How can a helical binder grip a row of exposed strands where greasy side chains mix with polar and charged ones? That is the problem posed by this site on YigI, a bacterial medium/long-chain acyl-CoA thioesterase.

The target sequence is: MDVGIVLKGCGPGWCETTLALQPRHLQQDAVVHAGVLGTMADHTAGGAGMTLMGAQEYVLTVEYKINLLRPATGSALFCRAEVLKPGSAVTVCESMVYAGSDAGGKLVAKATVTLAVMKKTG

The starting design, a 64-residue minibinder, is: SLEEKEALYLERARQAAAKFFARLDEEEREARRAGRELSDEEFDELADSMQDQMEEIVERIFDQ

The two are predicted to dock like this:
Amino acid sequence: MDVGIVLKGCGPGWCETTLALQPRHLQQDAVVHAGVLGTMADHTAGGAGMTLMGAQEYVLTVEYKINLLRPATGSALFCRAEVLKPGSAVTVCESMVYAGSDAGGKLVAKATVTLAVMKKTG
Amino acid sequence: SLEEKEALYLERARQAAAKFFARLDEEEREARRAGRELSDEEFDELADSMQDQMEEIVERIFDQ
Repeated sequence: MDVGIVLKGCGPGWCETTLALQPRHLQQDAVVHAGVLGTMADHTAGGAGMTLMGAQEYVLTVEYKINLLRPATGSALFCRAEVLKPGSAVTVCESMVYAGSDAGGKLVAKATVTLAVMKKTG
Repeated sequence: SLEEKEALYLERARQAAAKFFARLDEEEREARRAGRELSDEEFDELADSMQDQMEEIVERIFDQ
């Protein structure tokens, strides 16, 4: 199942993504499924966390809380995630999801995402 | 085994995260009741507590 989230950019402690909305993303009222918002917020937070990881590290989401602030409609979503607290074992991020192509749109969801820092083996 | 150690680590991370989110919810509710937002310092204390807990767990699991 490919949601269609596309990397727009990233840098130390942050990541931005976009999603062109398709019928598969929408519930019967033409409002974006909450699961799509959650997937976008989580994916983007993982990207932000990865920008601060060493070459032998990666992250896995262990839990997130999402607040659905407004119905999401329109042709695109934009998400920016930032690392709020880096850590050697856990890293906390925040994702902001907007209706539109950038942060100038309406804020539709906000998530706090906790990432476990994992070590690559081998 | 390393697989068993990683599984235990993830389970403890899940437990630490659950505690963090429960505390965050409580603190945010209290701040709202008082007519204010949770401060950056209050958030950092909760996140630091979670990290400290996990650092002890890492030592116990991987430094044996």

All structures and binding effects here are computed rather than measured, so they may be mistaken. Each mutant is made from, and compared with, the template, meaning the best design so far.

## Mutant 1: A47M

Does A47M improve predicted binding? No, it makes it far worse. The binder's A47, on helix 2, rests against target K85. With methionine there is no reliably modelled complex, perhaps because the long side chain lacks room.

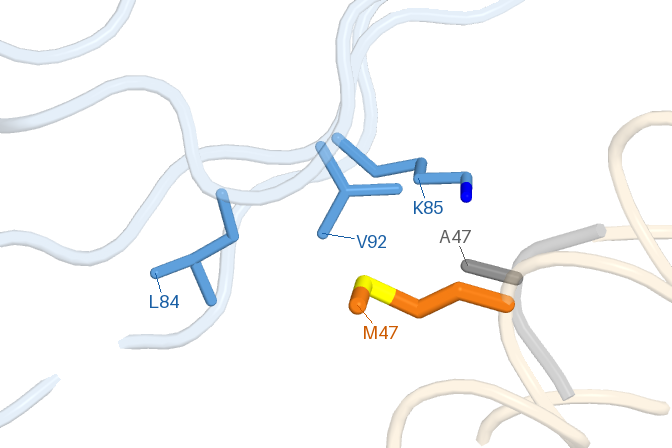
A47M near target L84, K85 and V92, with the old side chain gray, the new one orange and target residues blue. Only one of the repeated predictions is pictured each time, with dashes for its possible hydrogen bonds; the discussion ignores those that don't recur across predictions.

## Mutant 2: L10M

I need a binder at least as good as the template. Does L10M clear that bar? Yes, it is predicted to roughly match it. Either side chain on helix 1 covers target L60 and M118, as suits a swap between similar hydrophobic residues. With no clear gain, the template stays.

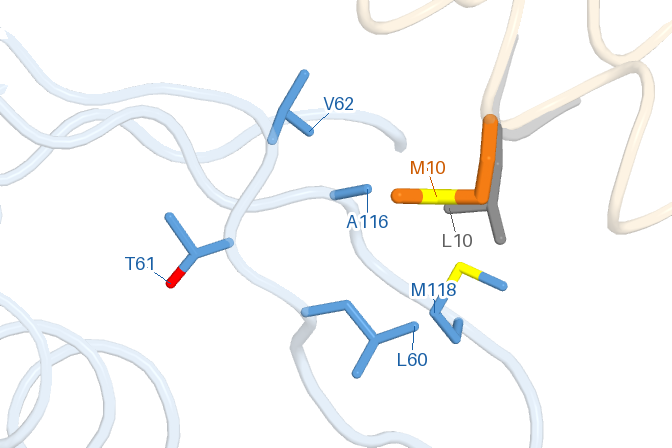
L10M near target L60, V62, A116 and M118.

## Mutant 3: E28F/F43R

Is E28F/F43R expected to enhance or reduce affinity? To reduce it sharply. The binder gives up E28's salt bridge to target K65 and F43's contact with target L84 and V92, and cannot be placed with confidence. Either change could be responsible.

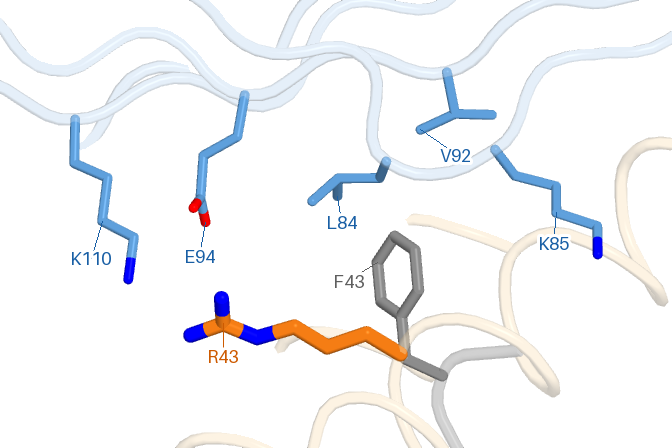
F43R near target L84, V92, E94 and K110.

## Mutant 4: E6R/Q51D

Does E6R/Q51D improve predicted binding? Yes. Where binder E6 only grazes the target, R6 lies against M118 and hydrogen-bonds to the backbone of K119 and K120. Binder D51 keeps glutamine's hydrogen bonds and adds one to the backbone of target S88, plausibly because a carboxylate suits a loop's NH groups. The credit cannot be divided, and both changes enter the template.

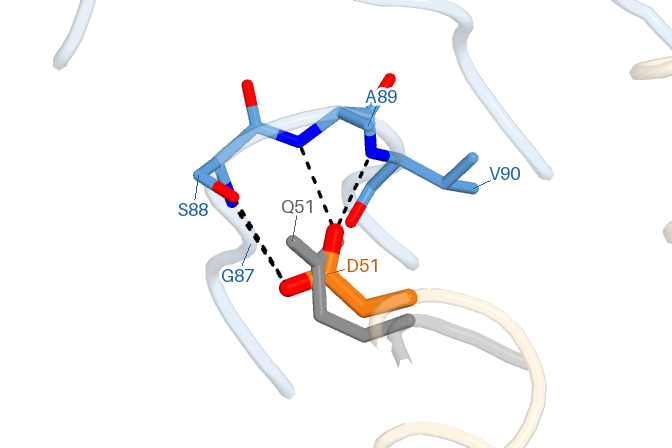
Q51D near target G87, S88, A89 and V90.

## Mutant 5: F20L

Does F20L at least match the new template? No, its predicted binding falls far short. Binder F20 covers target V92 and T114, while leucine yields no dependable complex. The broad ring may fill space that leucine cannot.

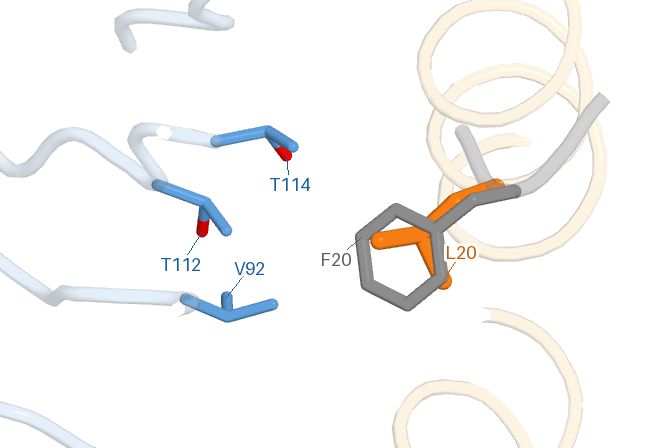
F20L near target V92, T112 and T114.

## Mutant 6: F43K

Is F43K expected to raise or lower affinity? To lower it. The binder's lysine still meets target L84 but loses V92, and its new salt bridge to target E94 brings it near the positive K110. That ion pair seems a poor trade for hydrophobic cover.

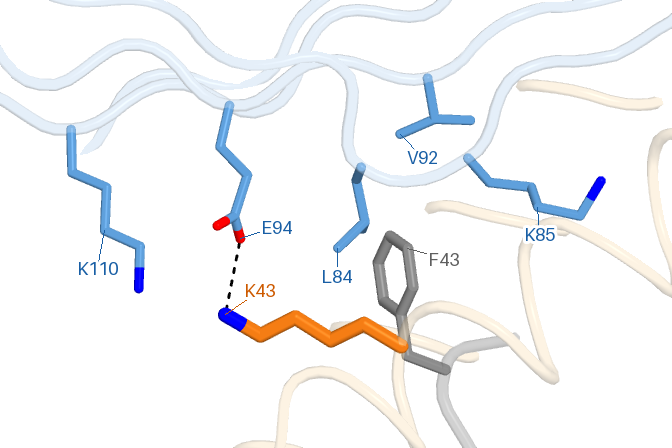
F43K near target L84, V92, E94 and K110.

## Mutant 7: R14Q/F20L/E55R

Does R14Q/F20L/E55R improve modelled binding? No, it makes it much worse. In the template, R14 touches target V62, F20 covers target V92 and T114, and E55 hydrogen-bonds to target S88. The mutant has no trustworthy placement. F20L is damaging alone, so little can be concluded about the other changes.

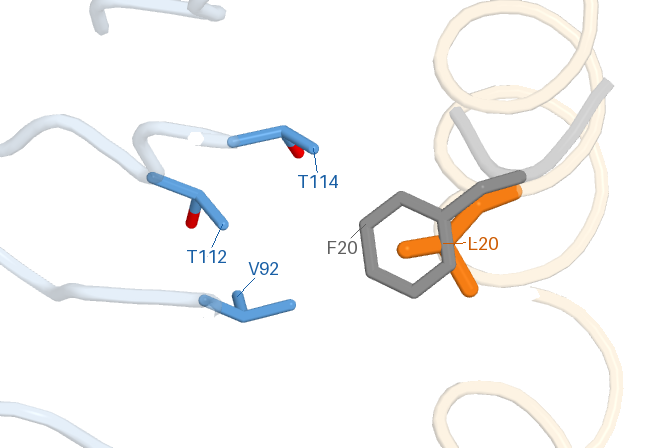
F20L, one of three changes, near target V92, T112 and T114.

## Mutant 8: A17I

I need to equal the template or beat it. Does A17I manage that? No, it is predicted to fall well short. Binder A17 sits against target V62 and T114. Isoleucine leaves the docking uncertain, suggesting too little space between helix and strands.

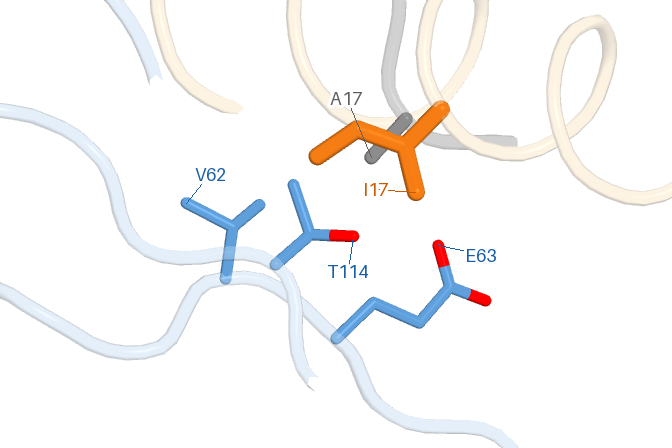
A17I near target V62, E63 and T114.

## Mutant 9: A17V/D51E

Is A17V/D51E expected to be affinity-enhancing or affinity-reducing? Reducing. Binder V17 adds contact with target E63, and E51 keeps aspartate's hydrogen bonds. However, binder Y9, L10 and A13 lose contacts with target V117, L60 and V62, respectively. One or both larger side chains may nudge helix 1 away.

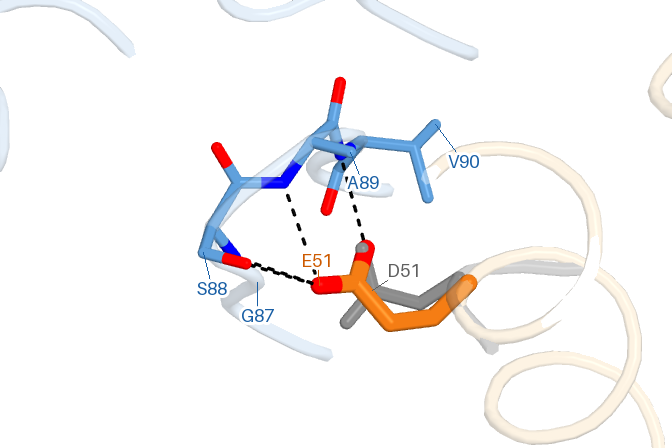
D51E near target G87, S88, A89 and V90.

## Mutant 10: E28D/M50A/D51Y

Does E28D/M50A/D51Y strengthen predicted binding? No, it weakens it greatly, and no convincing complex emerges. Binder E28 only brushes target K65, so likelier causes are the loss of M50's cover over target V90 and T114, or of D51's hydrogen bonds to the target loop.

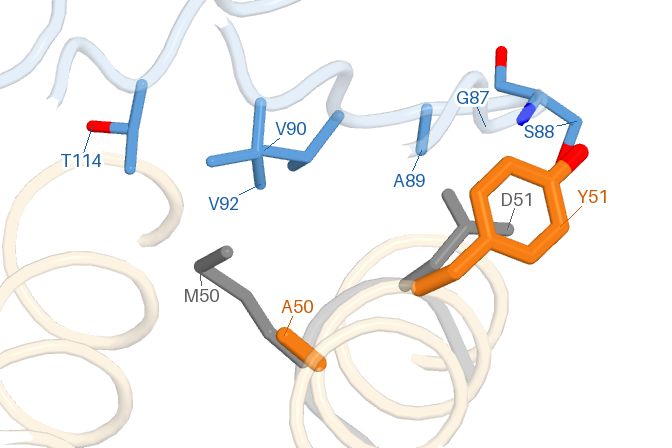
D51Y and M50A, laid onto the template's pose, near target S88, A89, V90 and T114.

## Mutant 11: F21H

Does F21H clear the bar set by the template? Yes, and it is predicted to surpass it by far. The binder's histidine keeps phenylalanine's contacts with target E63, Y64 and T112, lets go of K65, and hydrogen-bonds to T114. A polar ring apparently suits this fairly polar patch. H21 joins the template.

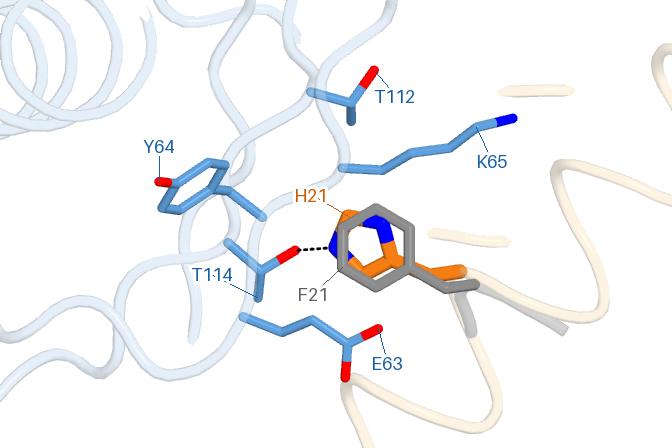
F21H near target E63, Y64, K65, T112 and T114.

## Mutant 12: A18R/A47V/V58G

Is A18R/A47V/V58G expected to enhance or reduce affinity? To enhance it. Binder V47 keeps alanine's contact with target K85 and also reaches V92. Binder R18 loses alanine's backbone hydrogen bond to target E63, and position 58 goes from marginal contact to nothing steady. Valine may fill a gap too small for methionine, though its effect is not isolated. All three changes carry forward.

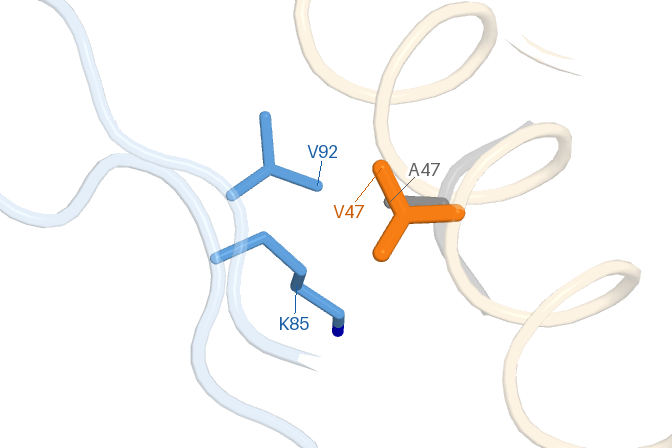
A47V near target K85 and V92.

## Mutant 13: F20S/D48N

Does F20S/D48N improve computed binding? No, it makes it far worse. Binder S20 loses the ring's contact with target V92, and neutral N48 cannot keep the salt bridge to target K85. Both losses may matter.

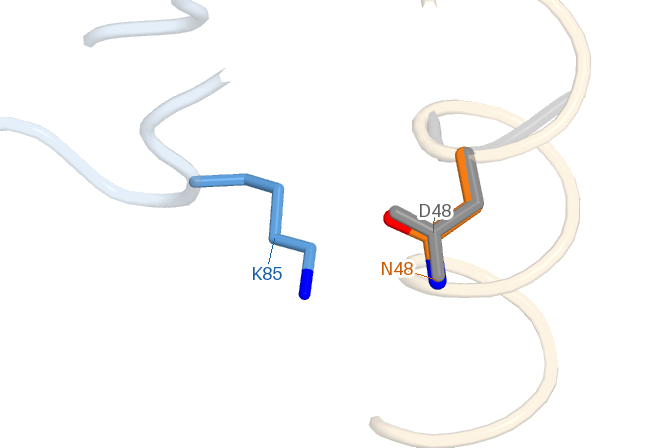
D48N near target K85.

## Mutant 14: L10M/H21L/M54L

Is L10M/H21L/M54L at least as good as the template? No, it falls short in the prediction. Binder M10 adds contacts with target V62 and A116, and L54 still meets target V90. Binder L21 retains only target E63, losing Y64, T112 and the T114 hydrogen bond. Since L10M alone is about neutral earlier, H21L is the likeliest cause.

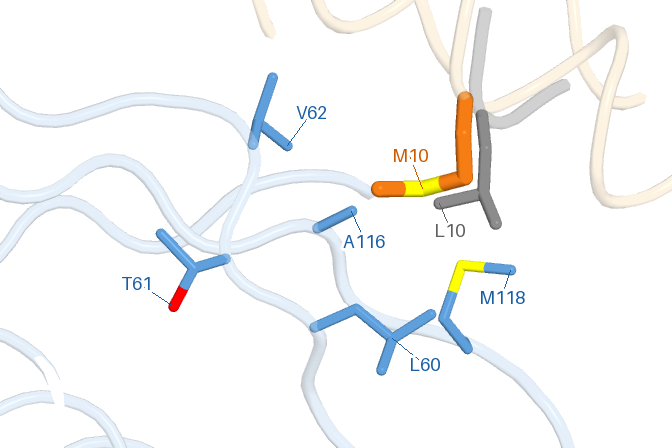
L10M near target L60, V62, A116 and M118.

## Mutant 15: R6Q/F43R/D48E

Is R6Q/F43R/D48E expected to raise or lower affinity? To lower it. Each binder change gives something up: Q6 the hydrogen bond to target K120's backbone, R43 the contact with target V92, and E48 the salt bridge to target K85, despite keeping its charge. Their separate costs are unknown.

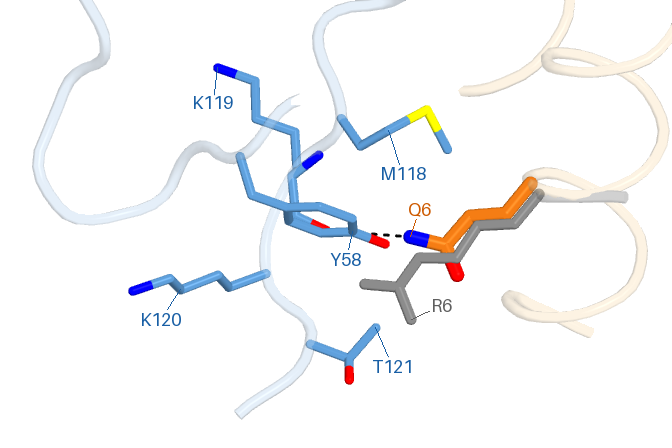
R6Q near target M118, K119 and K120.

## Mutant 16: R18Y/D51I

Does R18Y/D51I improve predicted binding? No, it makes it much worse, and the binder's position becomes uncertain. Binder R18 hardly engages the target, whereas D51 hydrogen-bonds to the backbone of target S88, A89 and V90. Isoleucine's side chain cannot do that, although R18Y may also contribute.

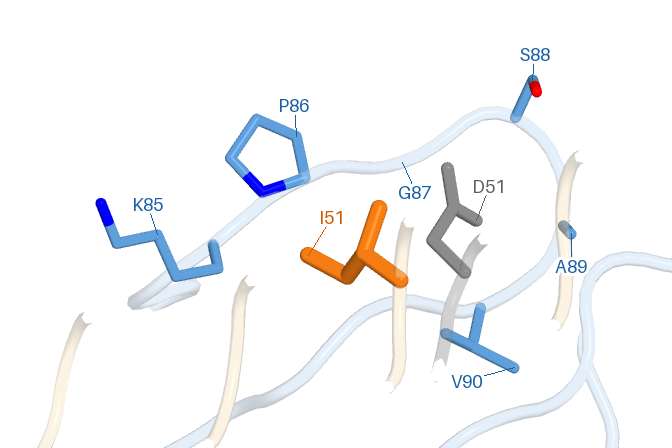
D51I near target G87, S88, A89 and V90.

## Mutant 17: R18Y/F43Y

I need a binder no weaker than the template. Does R18Y/F43Y qualify? No, it is predicted to fall far short. Binder Y18 regains a backbone hydrogen bond to target E63, while Y43 keeps target L84 but loses V92. The added hydroxyl at 43 may suit that greasy patch poorly, but these modest shifts do not fully explain so large a drop.

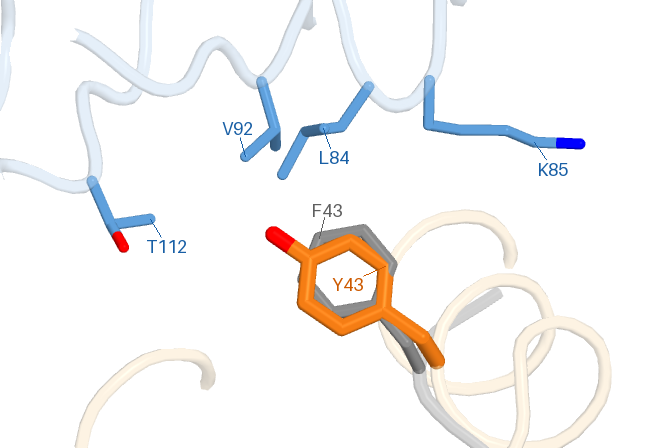
F43Y near target L84, K85, V92 and T112.

## What this target wants

The best design carries E6R/A18R/F21H/A47V/Q51D/V58G. It is predicted to bind far better than the start, with a confidently modelled interface.

Its sequence is: SLEEKRALYLERARQAARKFHARLDEEEREARRAGRELSDEEFDELVDSMDDQMEEIGERIFDQ

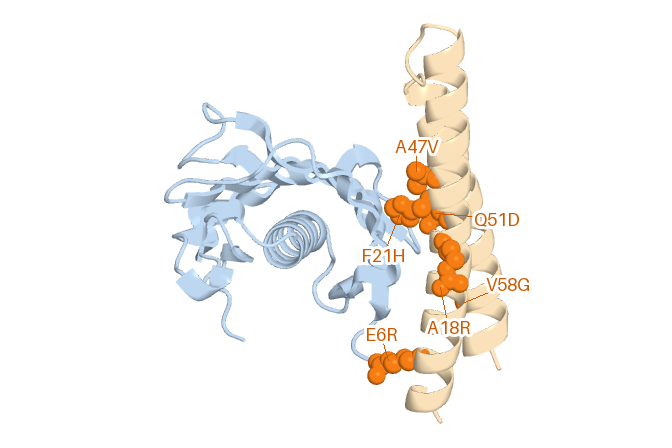
The final complex, with the target pale blue, the binder pale orange and side chains that differ from the start as orange spheres.

The predictions favor a hydrophobic center, with binder F20, F43, V47, M50 and M54 covering target L84, V90 and V92. Either leucine or methionine at binder position 10 serves against target L60 and M118.

Around that center, they favor well-placed polar groups. The clearest case is binder H21, which hydrogen-bonds to target T114. Binder R6 and D51, favored as a pair, hold exposed target backbone, and D48 pairs with target K85.

They disfavor bulk at binder position 17, methionine at 47, and the tested replacements for F20 and F43. With less certainty, since these changes come with others, they also argue against replacing D48 or putting a longer or hydrophobic side chain at 51.